# Nanobody substitutions against a putative bacterial monooxygenase

Target, a putative bacterial monooxygenase: MSLTIVASFQAHPGKGDALQEVLRGLIAPTLAEDGCVQYDLHRNNSDPDHFLFYETWETRPLWRDHAASDHIAAFGALKDELVAEMVVHEMSRVD

Starting nanobody, numbered sequentially along the chain: QVQLVESGGGLVQPGRSLRLSCAASGYDVSEYPNAWYRQAPGKQRELVASILGSGLTLYADSVKGRFTISRDNGKNTVYLQMNSLKPEDTAVYYCNVLFRGYWGQGTQVTVSS

Folding the sequences together gives this model.
């Protein structure tokens, strides 16, 4: 059964545009990964410094491979400069 | 075919400066985030600086105020100006198309007395 990931990012105040650019850079390489079904970036209409990825993965192991990827490592190197808070929820769709 | 060629490394004394160049082909440096990484012997490769498509620059804490990343879109080249060099900056420096996995071959920087 597929895995849903909801990842929430709060940028440091005023860093929303920079964070958007960096998060957008993750989309193409992530969609090319084995097991990535959906990888949608959203910006909060009421808080321009807040973002959300809505993700669907075929399996949890394939999502774990994504977490170890070079592009996620590159994001990790920029995270402290851009992101004040990050929350990741692993979820299952309820039909 | 994306190619990245680093140059400008060398042996310098502490407190001196070097400018690294990364000549890119196969893409426009203005369209993708570009970065400099470094790897010291026995250490993991670490991000040093990045320049985003918008022109925004980001730096590792260890180099802030000393290193400056820039680009010349006309020459399709990314630069790393390294001032106030320290022995801890000794590493092979690589340029990279951030998030895309394209790497150059590296240029050695050695800072010693």
């Amino acid at each position: 059964m597929s895995l849903t990931i909801v990842a929430s990012f709060q940028a440091h105040p005023g860093k929303g545009d920079a964070l958007q650019e960096v998060l957008r850079g993750l989309i193409a390489p992530t969609l090319a990964e084995d097991g990535c079904v959906q990888y949608d970036l959203h910006r909060n209409n009421s808080d321009p410094d807040h973002f959300l990825f809505y993700e669907t993965w075929e399996t949890r192991p394939l999502w774990r491979d994504h977490a170890a990827s070079d592009h996620i490592a590159a994001f990790g190197a920029l995270k402290d400069e851009l992101v004040a808070e990050m929350v990741v929820h692993e979820m299952s769709r309820v039909d | 075919q994306v190619q990245l060629v680093e140059s400008g490394g060398g042996l310098v004394q502490p407190g001196r400066s070097l400018r690294l160049s990364c000549a890119a082909s196969g893409y426009d440096v203005s369209e993708y985030p570009n970065a400099w990484y470094r790897q010291a012997p026995g250490k993991q490769r670490e991000l040093v600086a990045s320049i985003l498509g918008s022109g925004l620059t980001l730096y590792a804490d260890s180099v802030k105020g000393r290193f400056t990343i820039s680009r010349d879109n006309g020459k399709n080249t990314v630069y790393l100006q390294m001032n106030s060099l320290k022995p801890e900056d000794t590493a092979v420096y690589y340029c990279n198309v951030l998030f895309r996995g394209y790497w150059g071959q590296g240029t050695q920087v050695t800072v010693s007395s």

All structures and effects described here came from computational prediction, and none was measured.

## Round 1: Gly101Asp

The nanobody's Gly101, in CDR3, had no steady contact with the target and was replaced by aspartate. Predicted affinity rose sharply, and this became the best design so far.

Asp101 made no steady contact either, but the interface shifted. The binder's Tyr37 and Leu47 now packed against target Ala74 and its Leu52 against target Ala18, while its Ser54 lost its hydrogen bonds to target Glu21. Binder Asp61 also no longer lay close to the like-charged target Glu81. The effect was probably indirect, perhaps because replacing a flexible glycine altered how CDR3 sat.

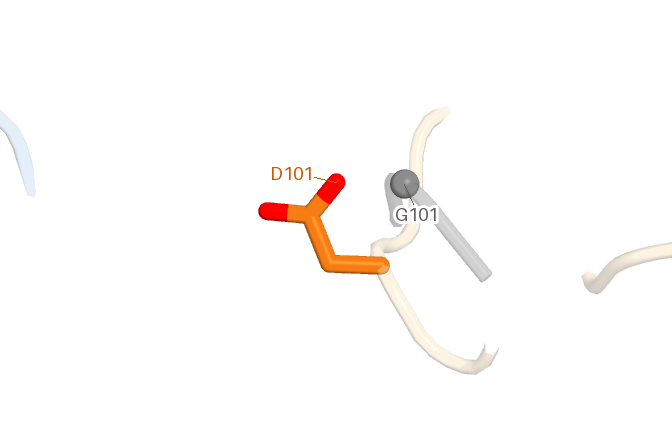
Gly101Asp, with the old residue in gray and the new one in orange; no target residue, which would be blue, is close enough to be drawn. These views use one predicted model apiece and draw its polar contacts as dashes; a bond that most other predictions lack is treated as absent in the text.

## Round 2: Leu98Met

Leu98 in the binder's CDR3, which rested against target Leu78, became methionine. Predicted affinity was much lower, so leucine stayed.

Met98 still reached Leu78, but binder Tyr37 and Leu47 left target Ala74, and binder Tyr59 lost its backbone hydrogen bond to target Glu81. Methionine is hydrophobic too, which suggests that leucine's compact, branched shape mattered.

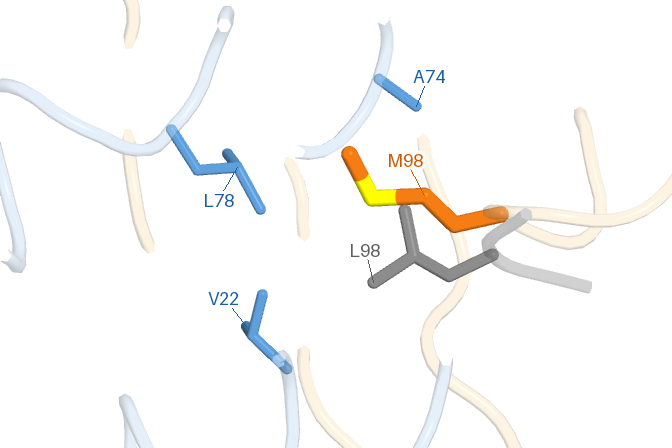
Leu98Met beside target Val22, Ala74 and Leu78.

## Round 3: Asp28Thr and Arg100Ser

Two binder substitutions came together: threonine for Asp28 in CDR1, which had no steady target contact, and serine for Arg100 in CDR3, which only grazed target Ala28 and Pro29. The pair was expected to reduce affinity greatly and was dropped.

Neither new residue made a steady contact. Elsewhere, binder Tyr37 lost target Ala74, and binder Tyr59 lost its bond to target Glu81. This round alone could not divide the loss between the substitutions.

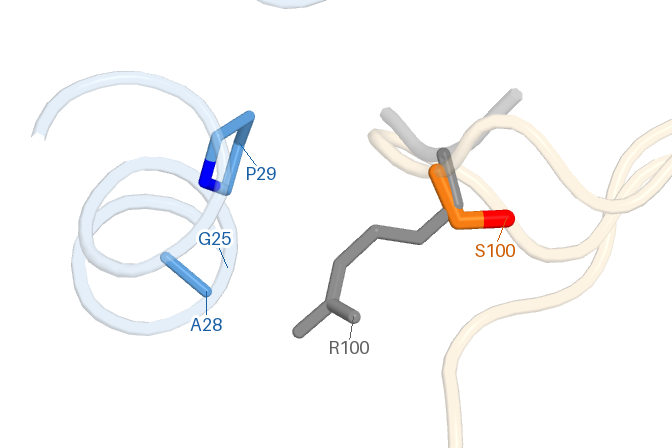
Arg100Ser with target Gly25, Ala28 and Pro29.

## Round 4: Arg100Trp

The binder's Arg100, at the fringe of target Ala28 and Pro29, was changed to tryptophan. Predicted affinity was essentially unchanged, and arginine was retained.

Trp100 found no steady partner, although binder Pro33 gained packing against target Glu21. Apparently neither arginine's positive charge nor its faint contacts were essential.

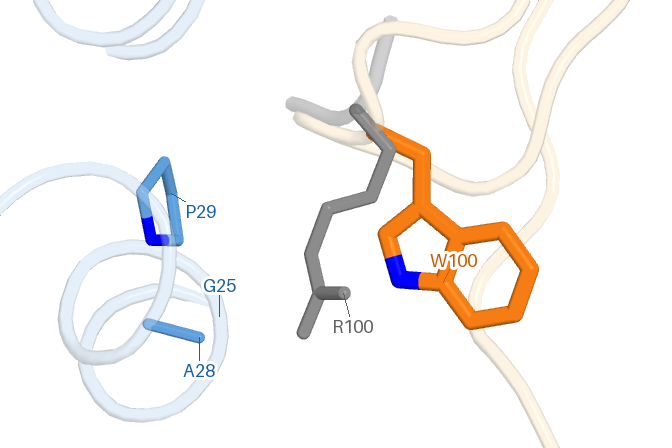
Arg100Trp near target Gly25, Ala28 and Pro29.

## Round 5: Leu58Lys

Lysine replaced Leu58 in the binder's CDR2, where leucine lay against target Leu78, Glu81 and Leu82. Predicted affinity fell steeply, and the substitution was discarded.

The variant could not be placed on the target with confidence. Although lysine might seem a good partner for Glu81, the likely problem was putting a charge against two leucines, which offer no compensation for the water it must shed.

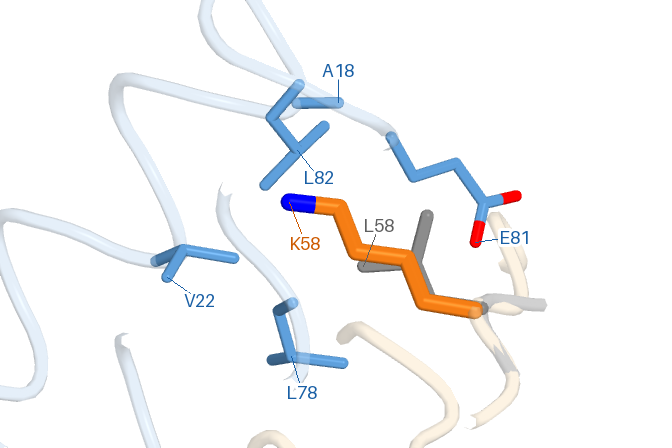
Leu58Lys, laid onto the earlier design's pose, with target Leu78, Glu81 and Leu82.

## Round 6: Leu58Trp

The same binder leucine, with its contacts to target Leu78, Glu81 and Leu82, was next exchanged for tryptophan. Predicted affinity was lower, and Leu58 was kept.

Trp58 packed against target Ala77, Leu78 and Glu81 but missed Leu82. Binder Leu47 lost target Ala77, and binder Tyr59 lost its bond to Glu81. The large ring probably crowded its neighbors. Together with the lysine result, this suggested a site suited to a medium-sized nonpolar side chain.

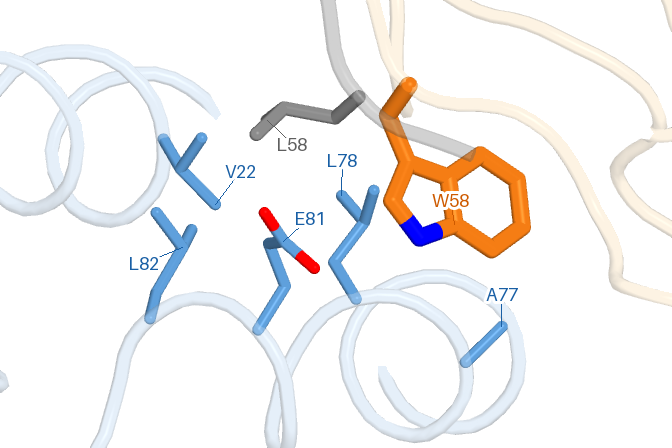
Leu58Trp among target Ala77, Leu78, Glu81 and Leu82.

## Round 7: Arg100Tyr

Tyrosine took the place of the binder's Arg100, which brushed target Ala28 and Pro29. This was expected to reduce affinity substantially, so it was not carried forward.

Tyr100 did pack against Pro29, but the binder's Tyr37 and Leu47 lost target Ala74, and its Leu52 lost target Ala18. Binder Asp101 also came close to target Asp70, a like charge. Reaching Pro29 may have shifted the nanobody at the expense of better packing, though the contacts did not show why tryptophan had been tolerated.

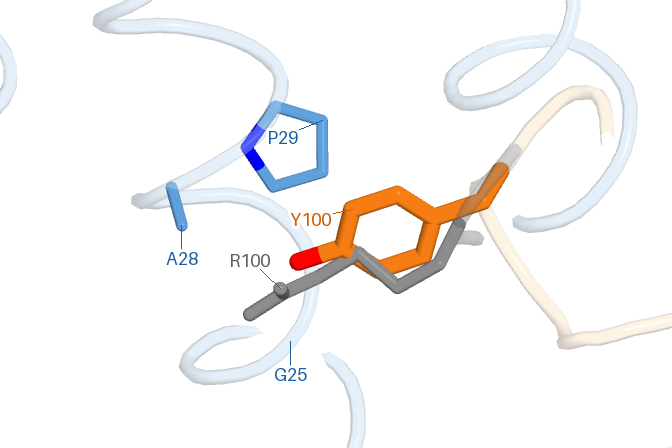
Arg100Tyr alongside target Gly25, Ala28 and Pro29.

## Round 8: Leu98Glu

Glutamate was substituted for the binder's Leu98, the CDR3 residue touching target Leu78. A large fall in predicted affinity followed, and the best design so far stood.

No reliable binding arrangement emerged. A carboxylate is costly to bury against a leucine, so this position probably needed nonpolar character as well as the fit that methionine had lacked.

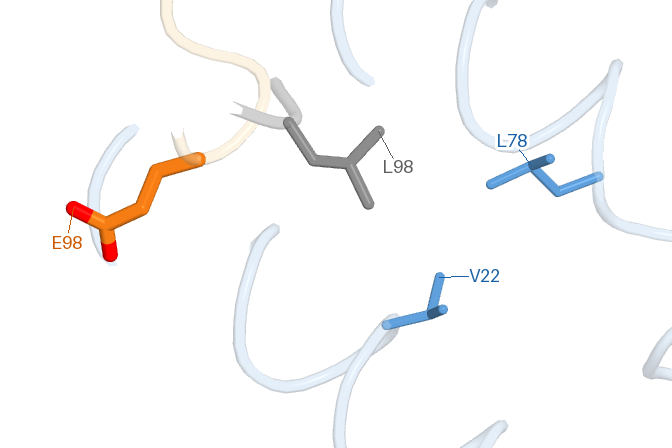
Leu98Glu, laid onto the earlier design's pose, with target Val22 and Leu78.

## Round 9: Phe99Val

The binder's Phe99, in CDR3, sat in a pocket formed by target Val22, Gly25, Leu26, His71, Ala74 and Phe75. With valine in its place, predicted affinity was far lower, and phenylalanine stayed.

The model gave no dependable complex. Valine is nonpolar but short, and probably could not span a pocket that the ring had filled between target helices.

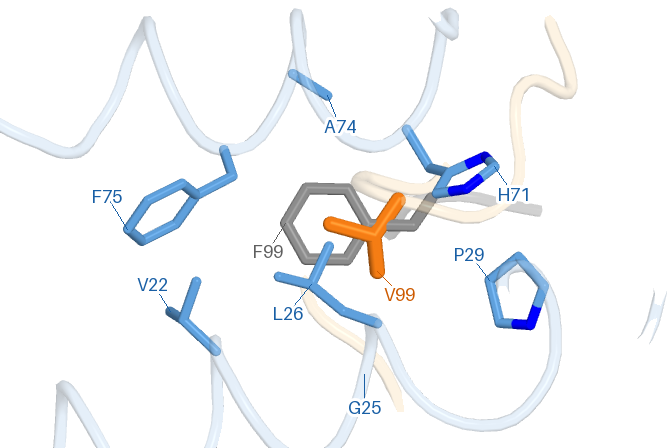
Phe99Val with target Val22, Gly25, Leu26, His71, Ala74 and Phe75.

## Round 10: Tyr59Leu and Phe99Ile

Leucine replaced Tyr59 in the binder's CDR2, whose backbone bonded to target Glu81, and isoleucine replaced Phe99 in the pocket around target Leu26 and Phe75. Predicted affinity fell heavily, and neither was adopted.

The variant's placement was again uncertain. Losing the ring at position 99 was a plausible cause, given the valine result, but a contribution from Tyr59Leu could not be excluded.

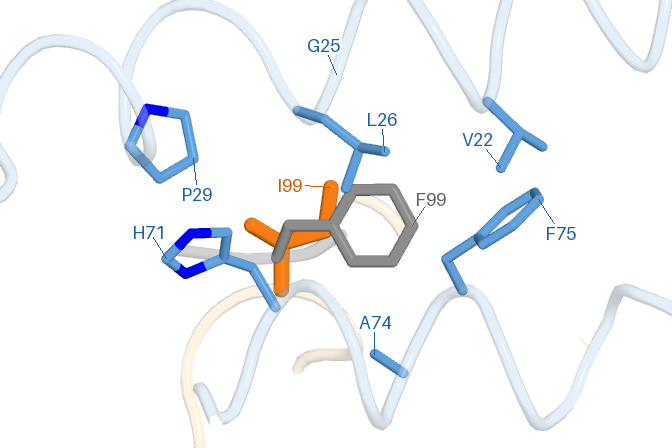
Phe99Ile with target Val22, Leu26, His71 and Phe75.

## Round 11: Arg100Ser

Serine was now tried by itself in place of the binder's Arg100, which lightly touched target Ala28 and Pro29. Predicted affinity was much lower, and arginine remained.

Ser100 had no steady contact. Binder Ser54 regained its hydrogen bonds to target Glu21, while the packing gained in round 1 on target Ala18 and Ala74 disappeared. This substitution was therefore enough to produce a loss like that of round 3. Position 100 may have influenced the loop's shape, but its own contacts did not explain its preferences.

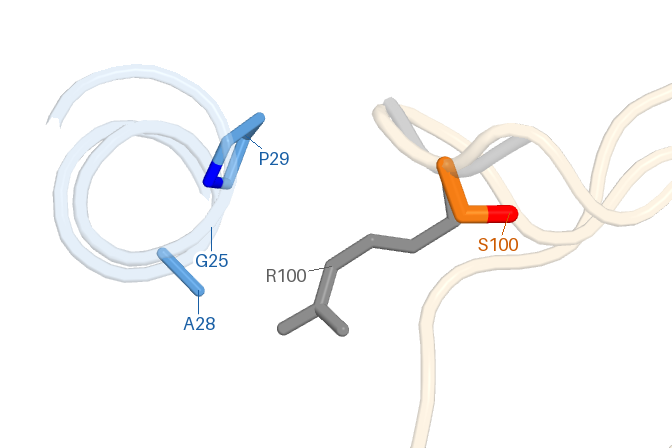
Arg100Ser next to target Gly25, Ala28 and Pro29.

## Round 12: Phe99Arg

Arginine was put in place of the binder's Phe99, whose ring lay among target Val22, Leu26, His71 and Phe75. The substitution was expected to reduce affinity severely and was set aside.

No trustworthy pose was found. Arginine has length and a flat end group, but its charge was probably a poor match for this largely nonpolar pocket.

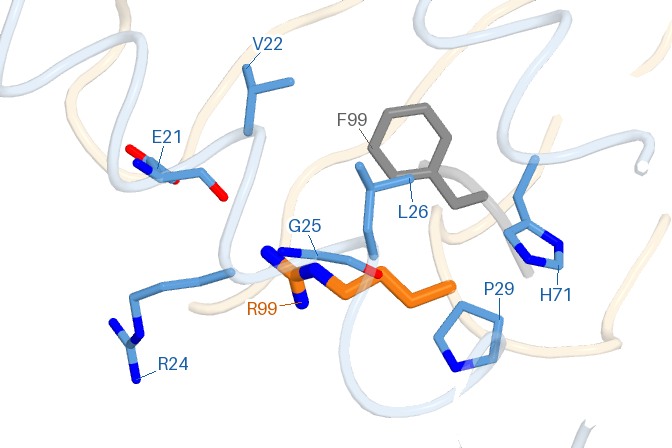
Phe99Arg, laid onto the earlier design's pose, with target Val22, Arg24, Leu26 and His71.

## Round 13: Pro33His

Pro33 in the binder's CDR1, in marginal contact with target Glu21, became histidine. Predicted affinity fell a long way, so proline was retained.

His33 packed against Glu21 and hydrogen-bonded to its backbone, and binder Ser54 bonded to Glu21 again. However, binder Tyr37 and Leu47 lost target Ala74, and binder Leu52 lost target Ala18. As in round 11, added hydrogen bonds seemed not to repay the loss of nonpolar packing.

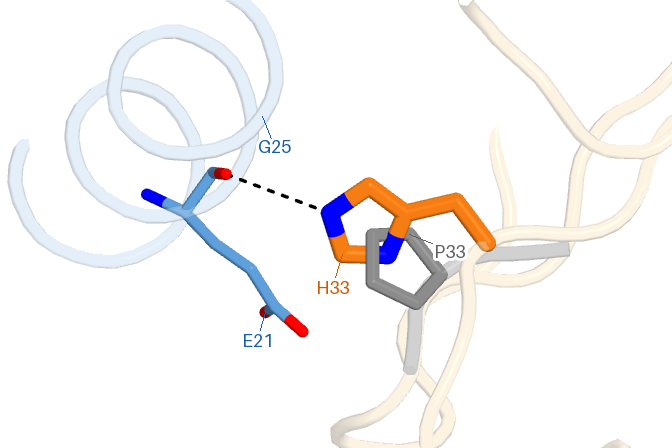
Pro33His beside target Glu21 and Gly25.

## Round 14: Gly53Thr

Threonine replaced Gly53 in the binder's CDR2, which met target Glu21 through a backbone hydrogen bond. Predicted affinity rose, making this the best design so far.

Thr53 kept that bond, added a side-chain hydrogen bond and packed against Glu21, as binder Pro33 now did too. The gain probably came from giving Glu21 a side chain to rest against without sacrificing contacts elsewhere.

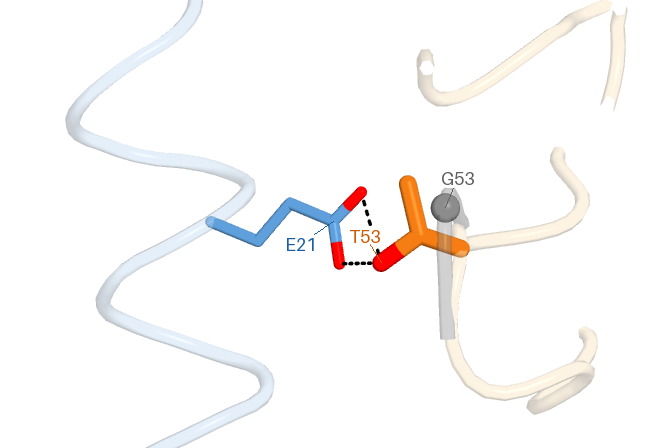
Gly53Thr with target Glu21.

## Round 15: Thr53Arg

The binder's new Thr53, which packed against and hydrogen-bonded to target Glu21, was changed to arginine. Predicted affinity stayed about level, and threonine was kept.

Arg53 preserved the backbone bond and the packing but lacked the side-chain hydrogen bond. It formed no salt bridge with Glu21 and lay near the like-charged target Arg24. The two residues' similar results suggested that packing against Glu21 mattered more than threonine's hydroxyl.

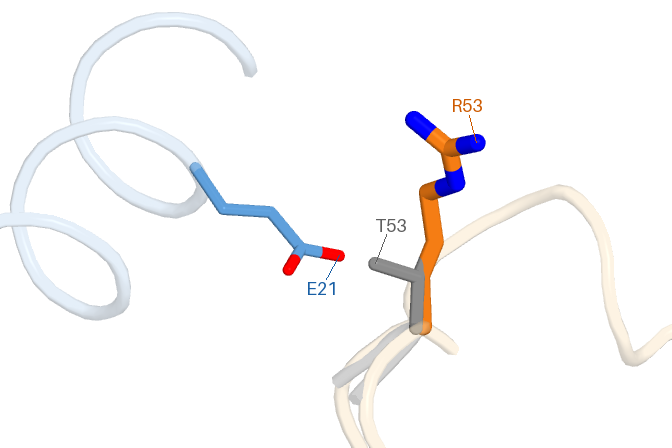
Thr53Arg with target Glu21.

## Round 16: Phe99Lys

Lysine replaced the binder's Phe99 in the pocket lined by target Val22, Gly25, Leu26, His71, Ala74 and Phe75. Predicted affinity was drastically lower, and the substitution went no further.

The complex could not be modelled with confidence. A slender, charged chain probably combined the drawbacks of valine and arginine, filling the pocket poorly while bringing a charge into it.

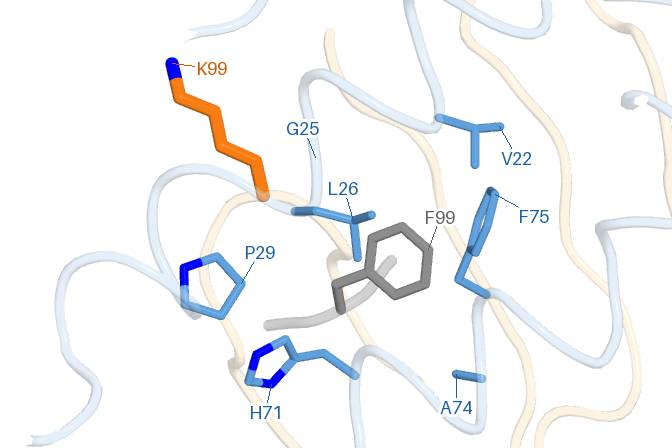
Phe99Lys, laid onto the earlier design's pose, with target Val22, Leu26, His71 and Phe75.

## Round 17: Leu52His and Tyr59Phe

In the binder's CDR2, histidine replaced Leu52, which packed against target Ala18, Glu21 and Val22, and phenylalanine replaced Tyr59, whose backbone bonded to target Glu81. Together they were expected to reduce affinity markedly, and both were dropped.

His52 bonded to and packed against Glu21 but gave up Ala18 and Val22. Phe59 lost the backbone bond and only skimmed target Ala77 and Glu81, while binder Lys64 gained a salt bridge to Glu81. Lost nonpolar packing was a plausible cause, but neither substitution was tested alone.

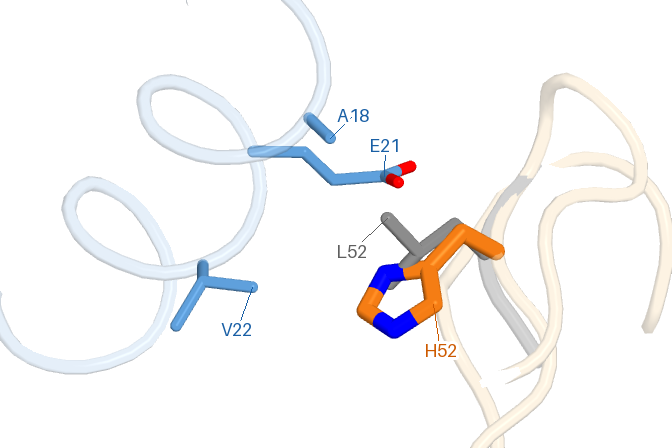
Leu52His with target Ala18, Glu21 and Val22.

## Round 18: Thr57Gly and Phe99Tyr

Glycine replaced Thr57 in the binder's CDR2, which scarcely touched target Glu81, and tyrosine replaced Phe99 in the pocket around target Val22, Leu26 and Phe75. Predicted affinity was higher, and both were carried forward.

Tyr99 kept all of phenylalanine's packing and added a hydrogen bond to the backbone of target Val22. Gly57 had no steady contact, and binder Ser50 gained packing against target Leu78. A ring that filled the pocket while satisfying a backbone group was a reasonable explanation, but the gain could be credited only to the pair.

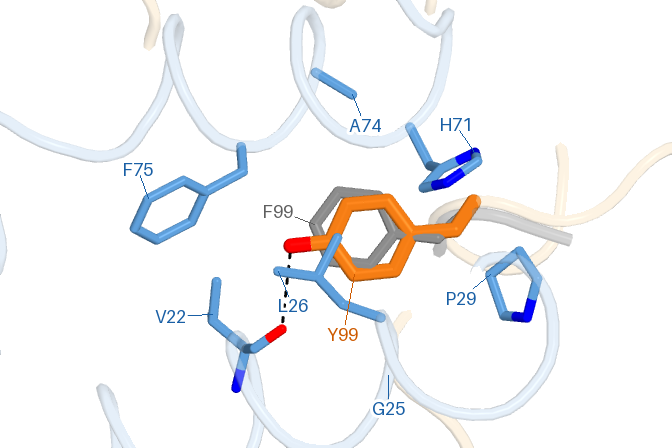
Phe99Tyr with target Val22, Gly25, Leu26, His71, Ala74 and Phe75.

## The resulting design

The best design overall carried Gly53Thr, Thr57Gly, Phe99Tyr and Gly101Asp. Its interface was modelled with confidence, and its predicted affinity was far higher than the starting nanobody's.

Final sequence: QVQLVESGGGLVQPGRSLRLSCAASGYDVSEYPNAWYRQAPGKQRELVASILTSGLGLYADSVKGRFTISRDNGKNTVYLQMNSLKPEDTAVYYCNVLYRDYWGQGTQVTVSS

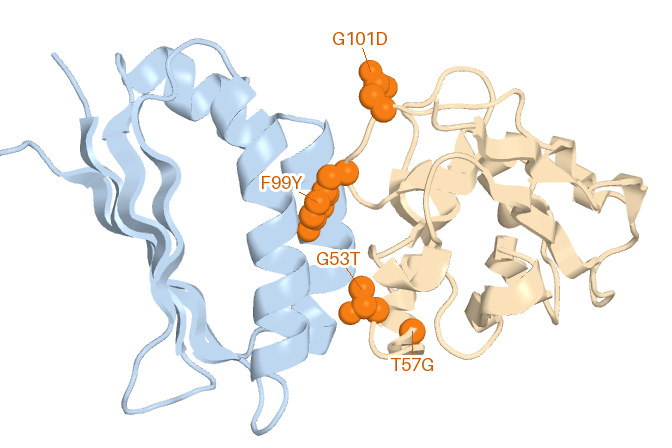
The whole final complex, with the target in pale blue, the binder in pale orange and the side chains that differ from the start as orange spheres.

## What the predictions favor against this target

The predictions favored a binder that covered the largely nonpolar face of the target's helices. At binder position 99, they favored phenylalanine or tyrosine in the pocket of target Val22, Gly25, Leu26, His71, Ala74 and Phe75. Leucine was preferred at binder positions 58 and 98, around target Leu78. The best design also kept Leu47 against target Ala74, Ala77 and Leu78, and Leu52 against target Ala18 and Val22.

At the polar edges, target Glu21 was suited by a side chain at binder position 53, either threonine or arginine, while target Glu81 took a backbone hydrogen bond from binder Tyr59. Two binder positions mattered despite little direct contact: aspartate was favored over glycine at 101, and arginine or tryptophan over serine or tyrosine at 100.

The predictions argued against charges at binder positions 58, 98 and 99, a small aliphatic residue at 99, a bulky ring at 58 and methionine at 98. They also disfavored designs that gained hydrogen bonds to target Glu21 while giving up nonpolar packing on target Ala18 or Ala74.